# Minibinder mutations against a Hungatella hathewayi HTH araC/xylS-type domain-containing protein

Target sequence: MCRMTPRNKNSLIKKAVLLIQQNYSEDIGLEWLAGKLWVNSSYLSRLFSQEIGQSLTAYINQYRIEQAKRMISGSNMKLYEVAEKTGFSSSIVFSSVFKKITGETPTEYKKRML

Starting binder: GSSGSAEELRERAEKMIDEAMKKADDEEQERIEKAIEMGLEDLEAFEEYMETSGIDSEIMQALYQYFMLEDEDND

Structure prediction before any mutation:
Amino acid sequence: MCRMTPRNKNSLIKKAVLLIQQNYSEDIGLEWLAGKLWVNSSYLSRLFSQEIGQSLTAYINQYRIEQAKRMISGSNMKLYEVAEKTGFSSSIVFSSVFKKITGETPTEYKKRML
Amino acid sequence: GSSGSAEELRERAEKMIDEAMKKADDEEQERIEKAIEMGLEDLEAFEEYMETSGIDSEIMQALYQYFMLEDEDND
């Protein structure tokens, strides 16, 4: 809610978030997003950090991990398949980011959710 | 240095591990996933797990290369 300072280009950031949520499983990043939104990538990066409170990369990773948690708790999917379907480049990268964001490994999370 | 950097060797190992995951049966995949998680958490735990893991020797070598490889002391 930006009641006091609406000049922050809220519609641009809303579009960026929607694009991320619709495409997170693909190879997306700053340049791809800036191209989709027809804006300078450095400008988008700074505005995104300012408005969301974290970097674009961190936001994408967090969204991917939230989707991964749903896949792990809601299915019998193998963890390497979860990594692939959430857009991570490898199983090791997936496990690393998952632990960094959630504080536990994907296997620990899966056991907790049973 | 005279050989590939530790980073390059780890990248090769990472690719080998992912290829192996796609080809491994369900039990091997679970063992490899656990090894990865151990290596990310604590190298001592990783080494203990690897001694009894039952992971295929080629995949074990890649896991050791990824997690345990140090740069050679040539410089």

All structures and changes in binding described here are computed predictions, not measurements.

## Round 1: E33D

Carrying E33D, the binder probably binds more strongly than the starting design. In binder helix 2, the shorter acid still rests against target L79 but loses the hydrogen bond to its backbone. These contacts do not explain the gain. The variant becomes the running best.

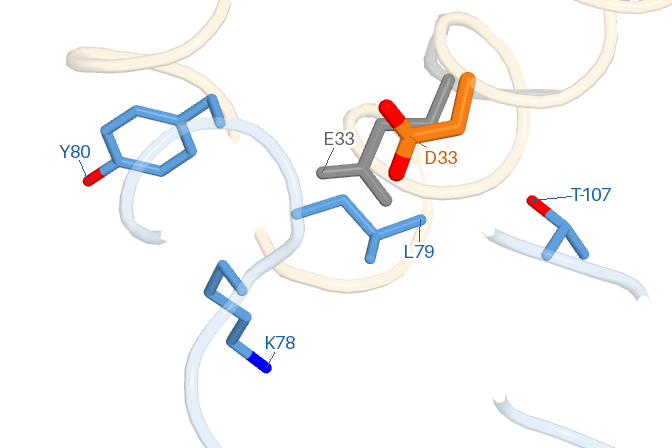
E33D near target K78, L79, Y80 and T107, with the old side chain gray, the new one orange and target residues blue. The close-ups each come from a single predicted structure, whose polar contacts are dashed; only those that persist from model to model count as bonds in the text.

## Round 2: M21Y

The M21Y variant looks like a worse binder in the prediction. In helix 1, tyrosine keeps methionine's contact with target Y80 and adds S91. However, binder E37 loses its hydrogen bonds to target T105 and T107 and approaches the like-charged E108, which may outweigh the added packing. The mutation is dropped.

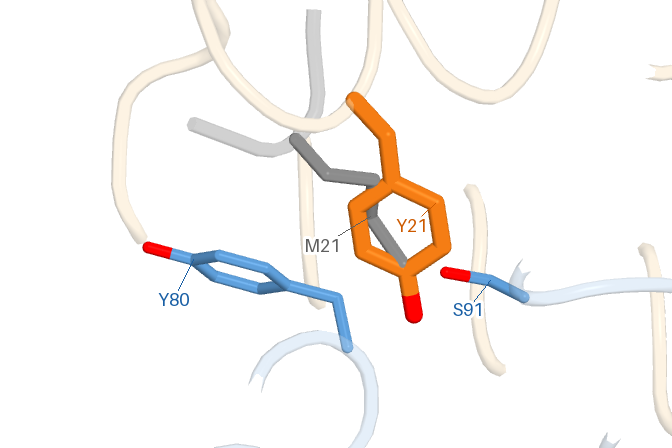
M21Y beside target Y80 and S91.

## Round 3: D18N, E37A, L40E

For D18N, E37A and L40E together, the predicted effect on binding is negligible. N18 preserves the hydrogen bonds to target S91. A37 gives up those to target T105 and T107, while E40 forms one to target S96, possibly compensating. The running best is unchanged.

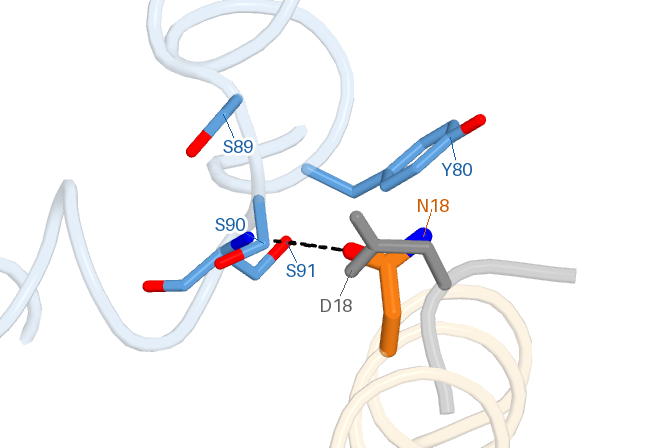
D18N near target Y80, S89, S90 and S91.

## Round 4: E14Y, E37Q, E41R

If E14Y, E37Q and E41R are introduced, the predicted verdict is severe impairment. No reliable pose emerges. Previously, E14 lay against target S90, E37 hydrogen-bonded to T105 and T107, and E41 paired with K99. Removing these acids may suit the nearby target lysine poorly, but no single mutation can be blamed. All are discarded.

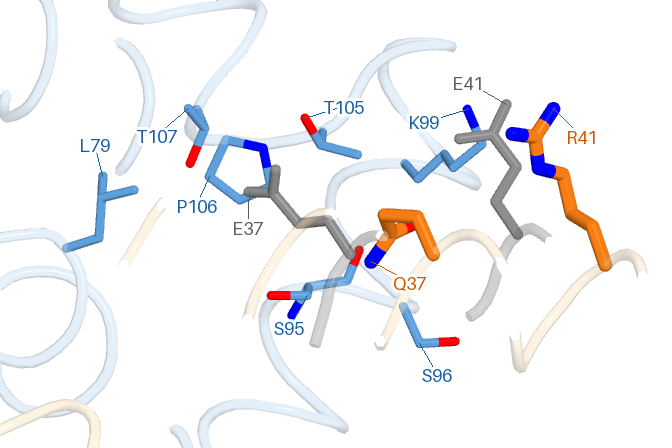
E37Q and E41R near target S95, K99, T105 and T107.

## Round 5: E37R, L40I, F67Y

The E37R, L40I, F67Y variant is compared with the running best, and its computed binding is judged far worse. Again the model cannot place the binder with confidence. A long, positive arginine may fit poorly near target K99, although the leucine that lay on target S95 and S96 and the phenylalanine grazing I92 change too. None is kept.

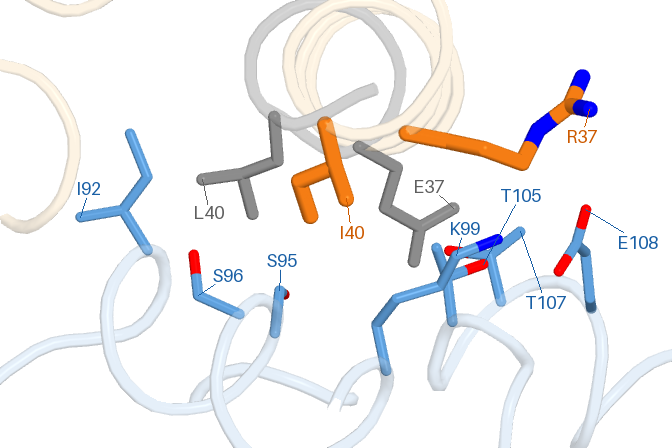
E37R and L40I near target S95, S96, K99 and T105.

## Round 6: I17V, K23N, E37D

Following I17V, K23N and E37D, the binder is predicted to bind more strongly. D37 retains side-chain hydrogen bonds to target T105 and T107 despite its shorter reach. V17 settles against target I92, which isoleucine only grazed, and binder L63 joins it. Position 23 makes no lasting contact. Better burial of the hydrophobic I92 may explain the gain, and all three carry forward.

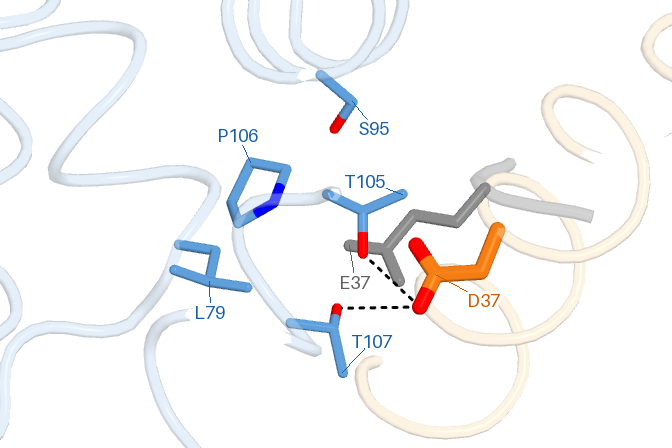
E37D near target S95, T105, P106 and T107.

## Round 7: E14D, L40F, Y66F

Carrying E14D, L40F and Y66F, the binder is probably weaker than the running best. D14 still hydrogen-bonds to target S90, and F66 still meets target I92. The bulkier F40 trades target S95 for I92, keeping S96. The pose shifts, and the binder gains a salt bridge to target K111 but loses one to K78, along with packing on Y80. That rearrangement may be the cost, and the set is dropped.

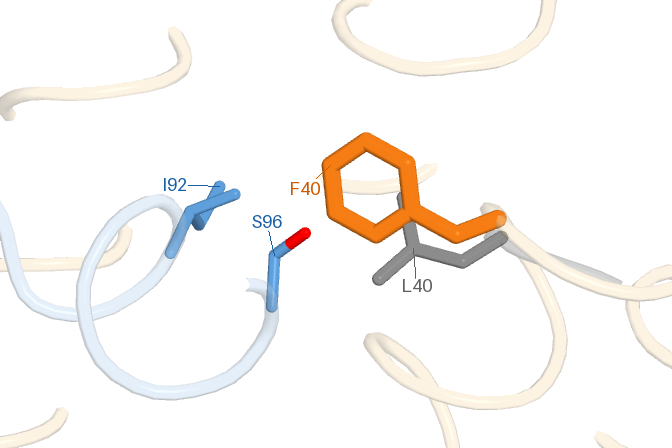
L40F beside target I92 and S96, with the old binder overlaid on the new pose.

## Round 8: E7K, Q29E, R31A, I32L

The E7K, Q29E, R31A, I32L variant looks like a better binder in the prediction. Only position 29, in helix 2, steadily touches the target. Its glutamine contacted target K78 and Y80, whereas glutamate hydrogen-bonds to the L79 backbone and forms a salt bridge with K110. As the pose shifts, the backbones of binder K22 and A24 engage target K78, which loses its pairing with binder D26. The new charge pair plausibly helps, though it is not tested alone. All four are retained.

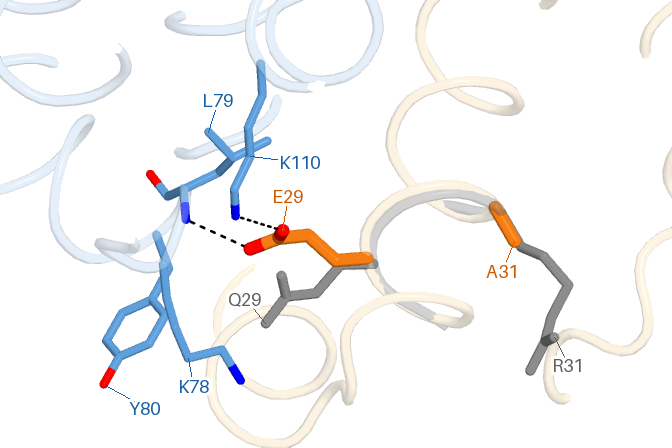
Q29E and R31A with target K78, L79, Y80 and K110, the old binder overlaid on the new pose.

## Round 9: R10K

For R10K, no appreciable effect on binding is predicted. This helix 1 position keeps its positive charge, and neither side chain steadily contacts the target. The running best keeps arginine.

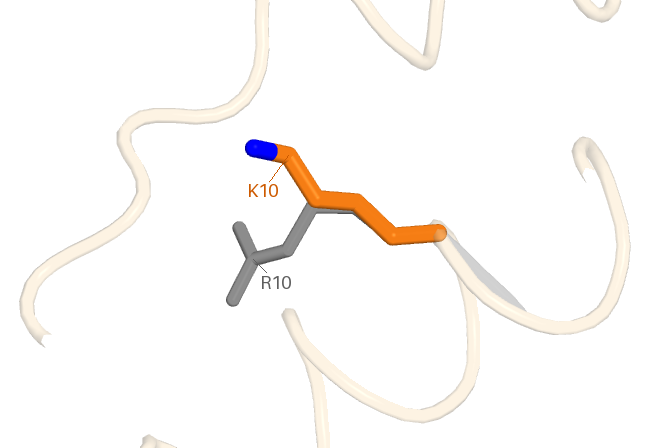
R10K, with no target residue close enough to be drawn.

## Round 10: D18N, A24L, I36T

If D18N, A24L and I36T are introduced, the expected result is a large impairment. N18 preserves aspartate's contacts, but the backbone hydrogen bonds from binder positions 22 and 24 to target K78 disappear. The smaller, polar T36 keeps target I92 and loses S95. Disturbed loop geometry and thinner packing are both plausible causes. The set is rejected.

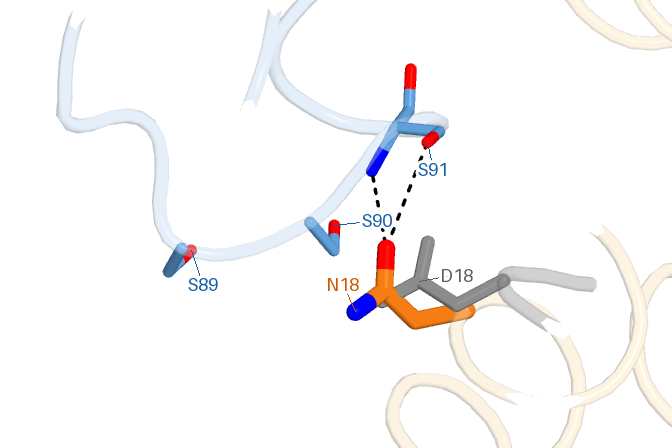
D18N beside target S89, S90 and S91.

## Round 11: E30D, L63N, Y66W

The E30D, L63N, Y66W variant is judged far worse than the running best in computed binding. No dependable pose is found. E30 had paired with target K111, while L63 and Y66 in helix 4 covered target I92. A shorter acid, a polar amide and a larger ring could each disrupt these contacts. None carries forward.

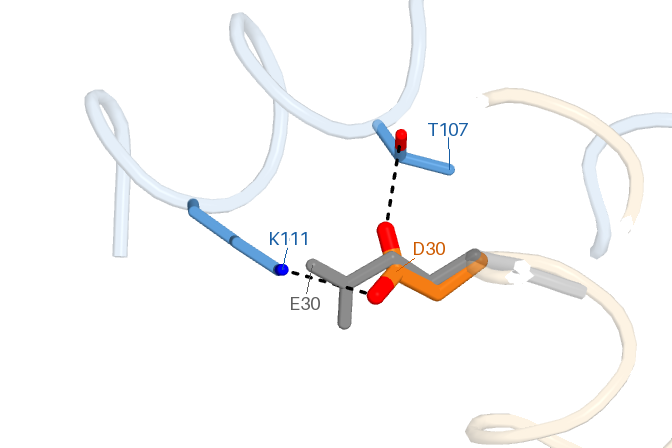
E30D near target T107 and K111.

## Round 12: A13Q, D33I, E41Q

Following A13Q, D33I and E41Q, the binder is predicted to bind about as strongly as before. Positions 13 and 41 are marginal to the interface. D33 by now hydrogen-bonds to target S95, T105 and T107. Isoleucine cannot, but it lies against both threonines, and binder M21 regains target Y80, so packing may offset the loss. The running best stands.

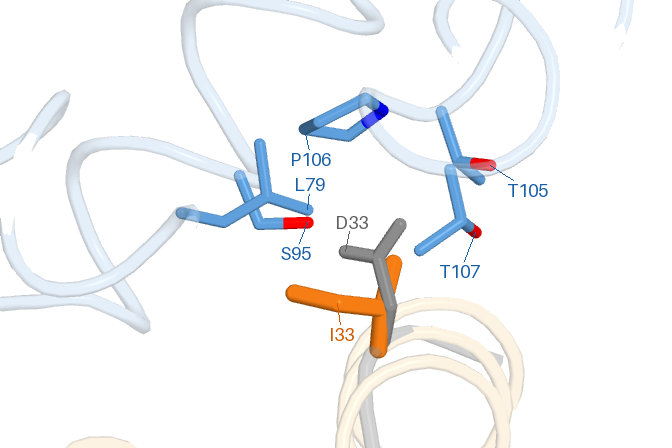
D33I near target S95, T105, P106 and T107.

## Round 13: M21F, L63F, E72A

Carrying M21F, L63F and E72A, the binder is probably no different in strength from the running best. F21 adds target Y80 to its S91 contact, but F63 largely withdraws from target I92, and binder K22 loses its backbone bond to K78. Position 72 has no stable contact. Gains and losses appear to cancel, and the set is not kept.

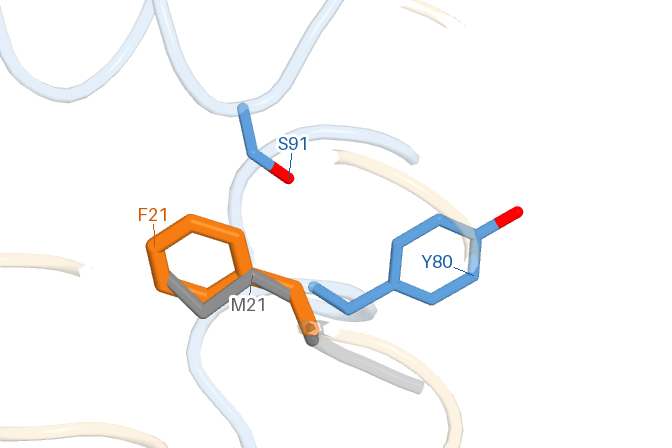
M21F beside target Y80 and S91.

## Round 14: M21Y, D42S, D75Q

The M21Y, D42S, D75Q variant looks like a better binder in the prediction. Y21 rests on target S91 as methionine did, and loop positions 42 and 75 make no persistent contact. Binder D37 and L40 now pack against target K99, which may help, while D33 trades its hydrogen bond to T105 for packing. The contrast with round 2 suggests that the effect of tyrosine depends on the surrounding sequence. All three are adopted.

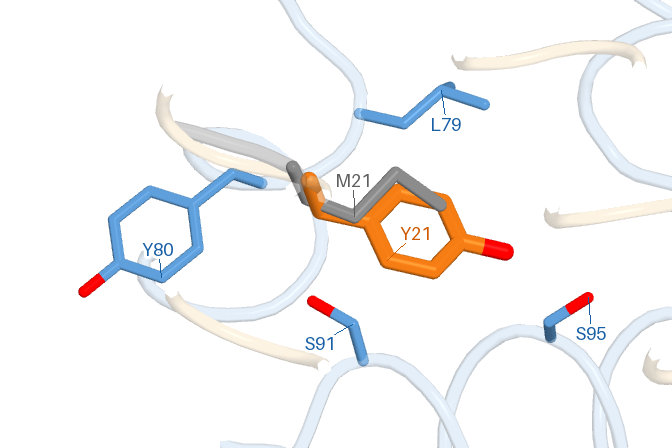
M21Y near target L79, Y80, S91 and S95.

## Round 15: A13G, D18T, D33L

For A13G, D18T and D33L, the predicted effect is strongly unfavorable. T18 loses the hydrogen bonds to target S91, and L33 loses those to S95 and T107 without the packing isoleucine offered. The binder's backbone bonds to target K78 also vanish, and G13 may destabilize helix 1. Losing both polar anchors together is a likely cause. The set is discarded.

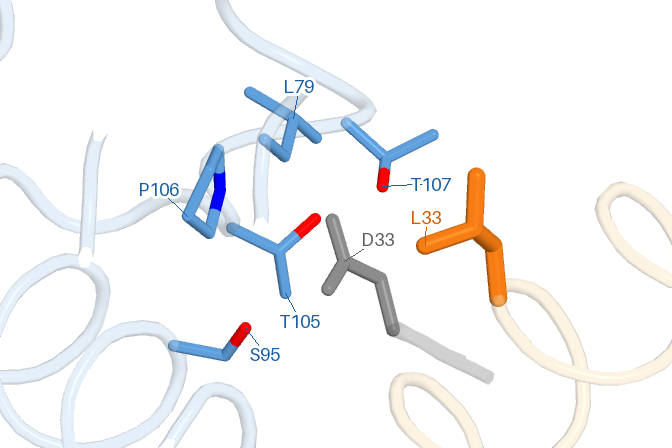
D33L near target L79, S95, T105 and T107.

## Round 16: K22M, I36S, D37E

If K22M, I36S and D37E are introduced, the predicted verdict is severe impairment. M22 and E37 preserve their predecessors' contacts, including the salt bridge from position 37 to target K99. The small, polar S36 retains little of isoleucine's packing on target I92, S95 and S96, and binder L63 leaves I92. As in round 10, lost hydrophobic bulk at position 36 is a likely contributor. None is kept.

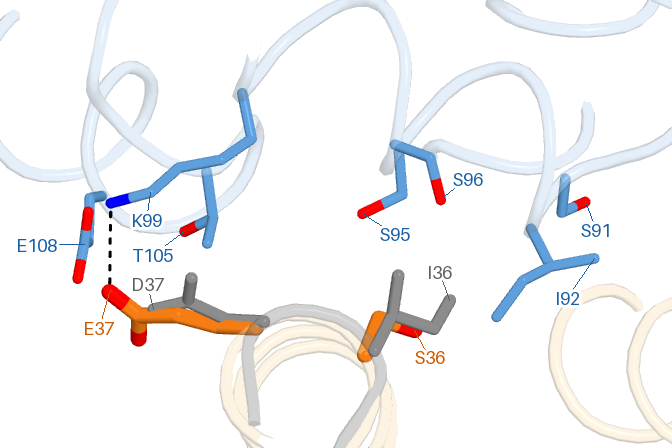
D37E and I36S near target I92, S95, S96 and K99.

## Final design and target preferences

The overall best is the round 14 design, carrying E7K, I17V, M21Y, K23N, Q29E, R31A, I32L, E33D, E37D, D42S and D75Q. It has a confidently modelled interface and is predicted to bind far better than the starting design.

Final binder: GSSGSAKELRERAEKMVDEAYKNADDEEEEALDKAIDMGLESLEAFEEYMETSGIDSEIMQALYQYFMLEDEDNQ

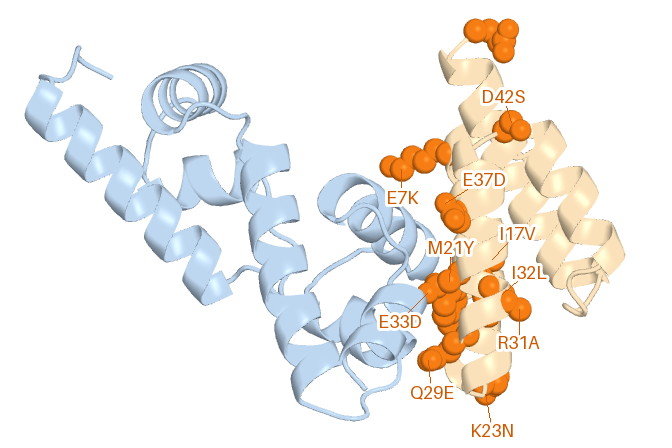
The final complex, with the target pale blue, the binder pale orange and side chains that differ from the start as orange spheres.

The predictions favor hydrophobic cover for target I92, supplied by binder V17, I36, L63 and Y66, with L40 packing nearby on target S96 and K99. Around this patch they favor acids, with binder E29, E30 and D37 pairing with target K110, K111 and K99, respectively. They also favor short hydrogen-bonding side chains: aspartate or asparagine at binder position 18 for target S91, and aspartate at 33 for target S95 and T107, although isoleucine is tolerated there in one combination. The backbone at binder positions 22 and 24 holds target K78.

The predictions argue against small polar residues at binder positions 36 and 63, threonine at 18, added bulk at 24, and positive charge facing target K99. These cautions come from combined mutations, so each remains an inference.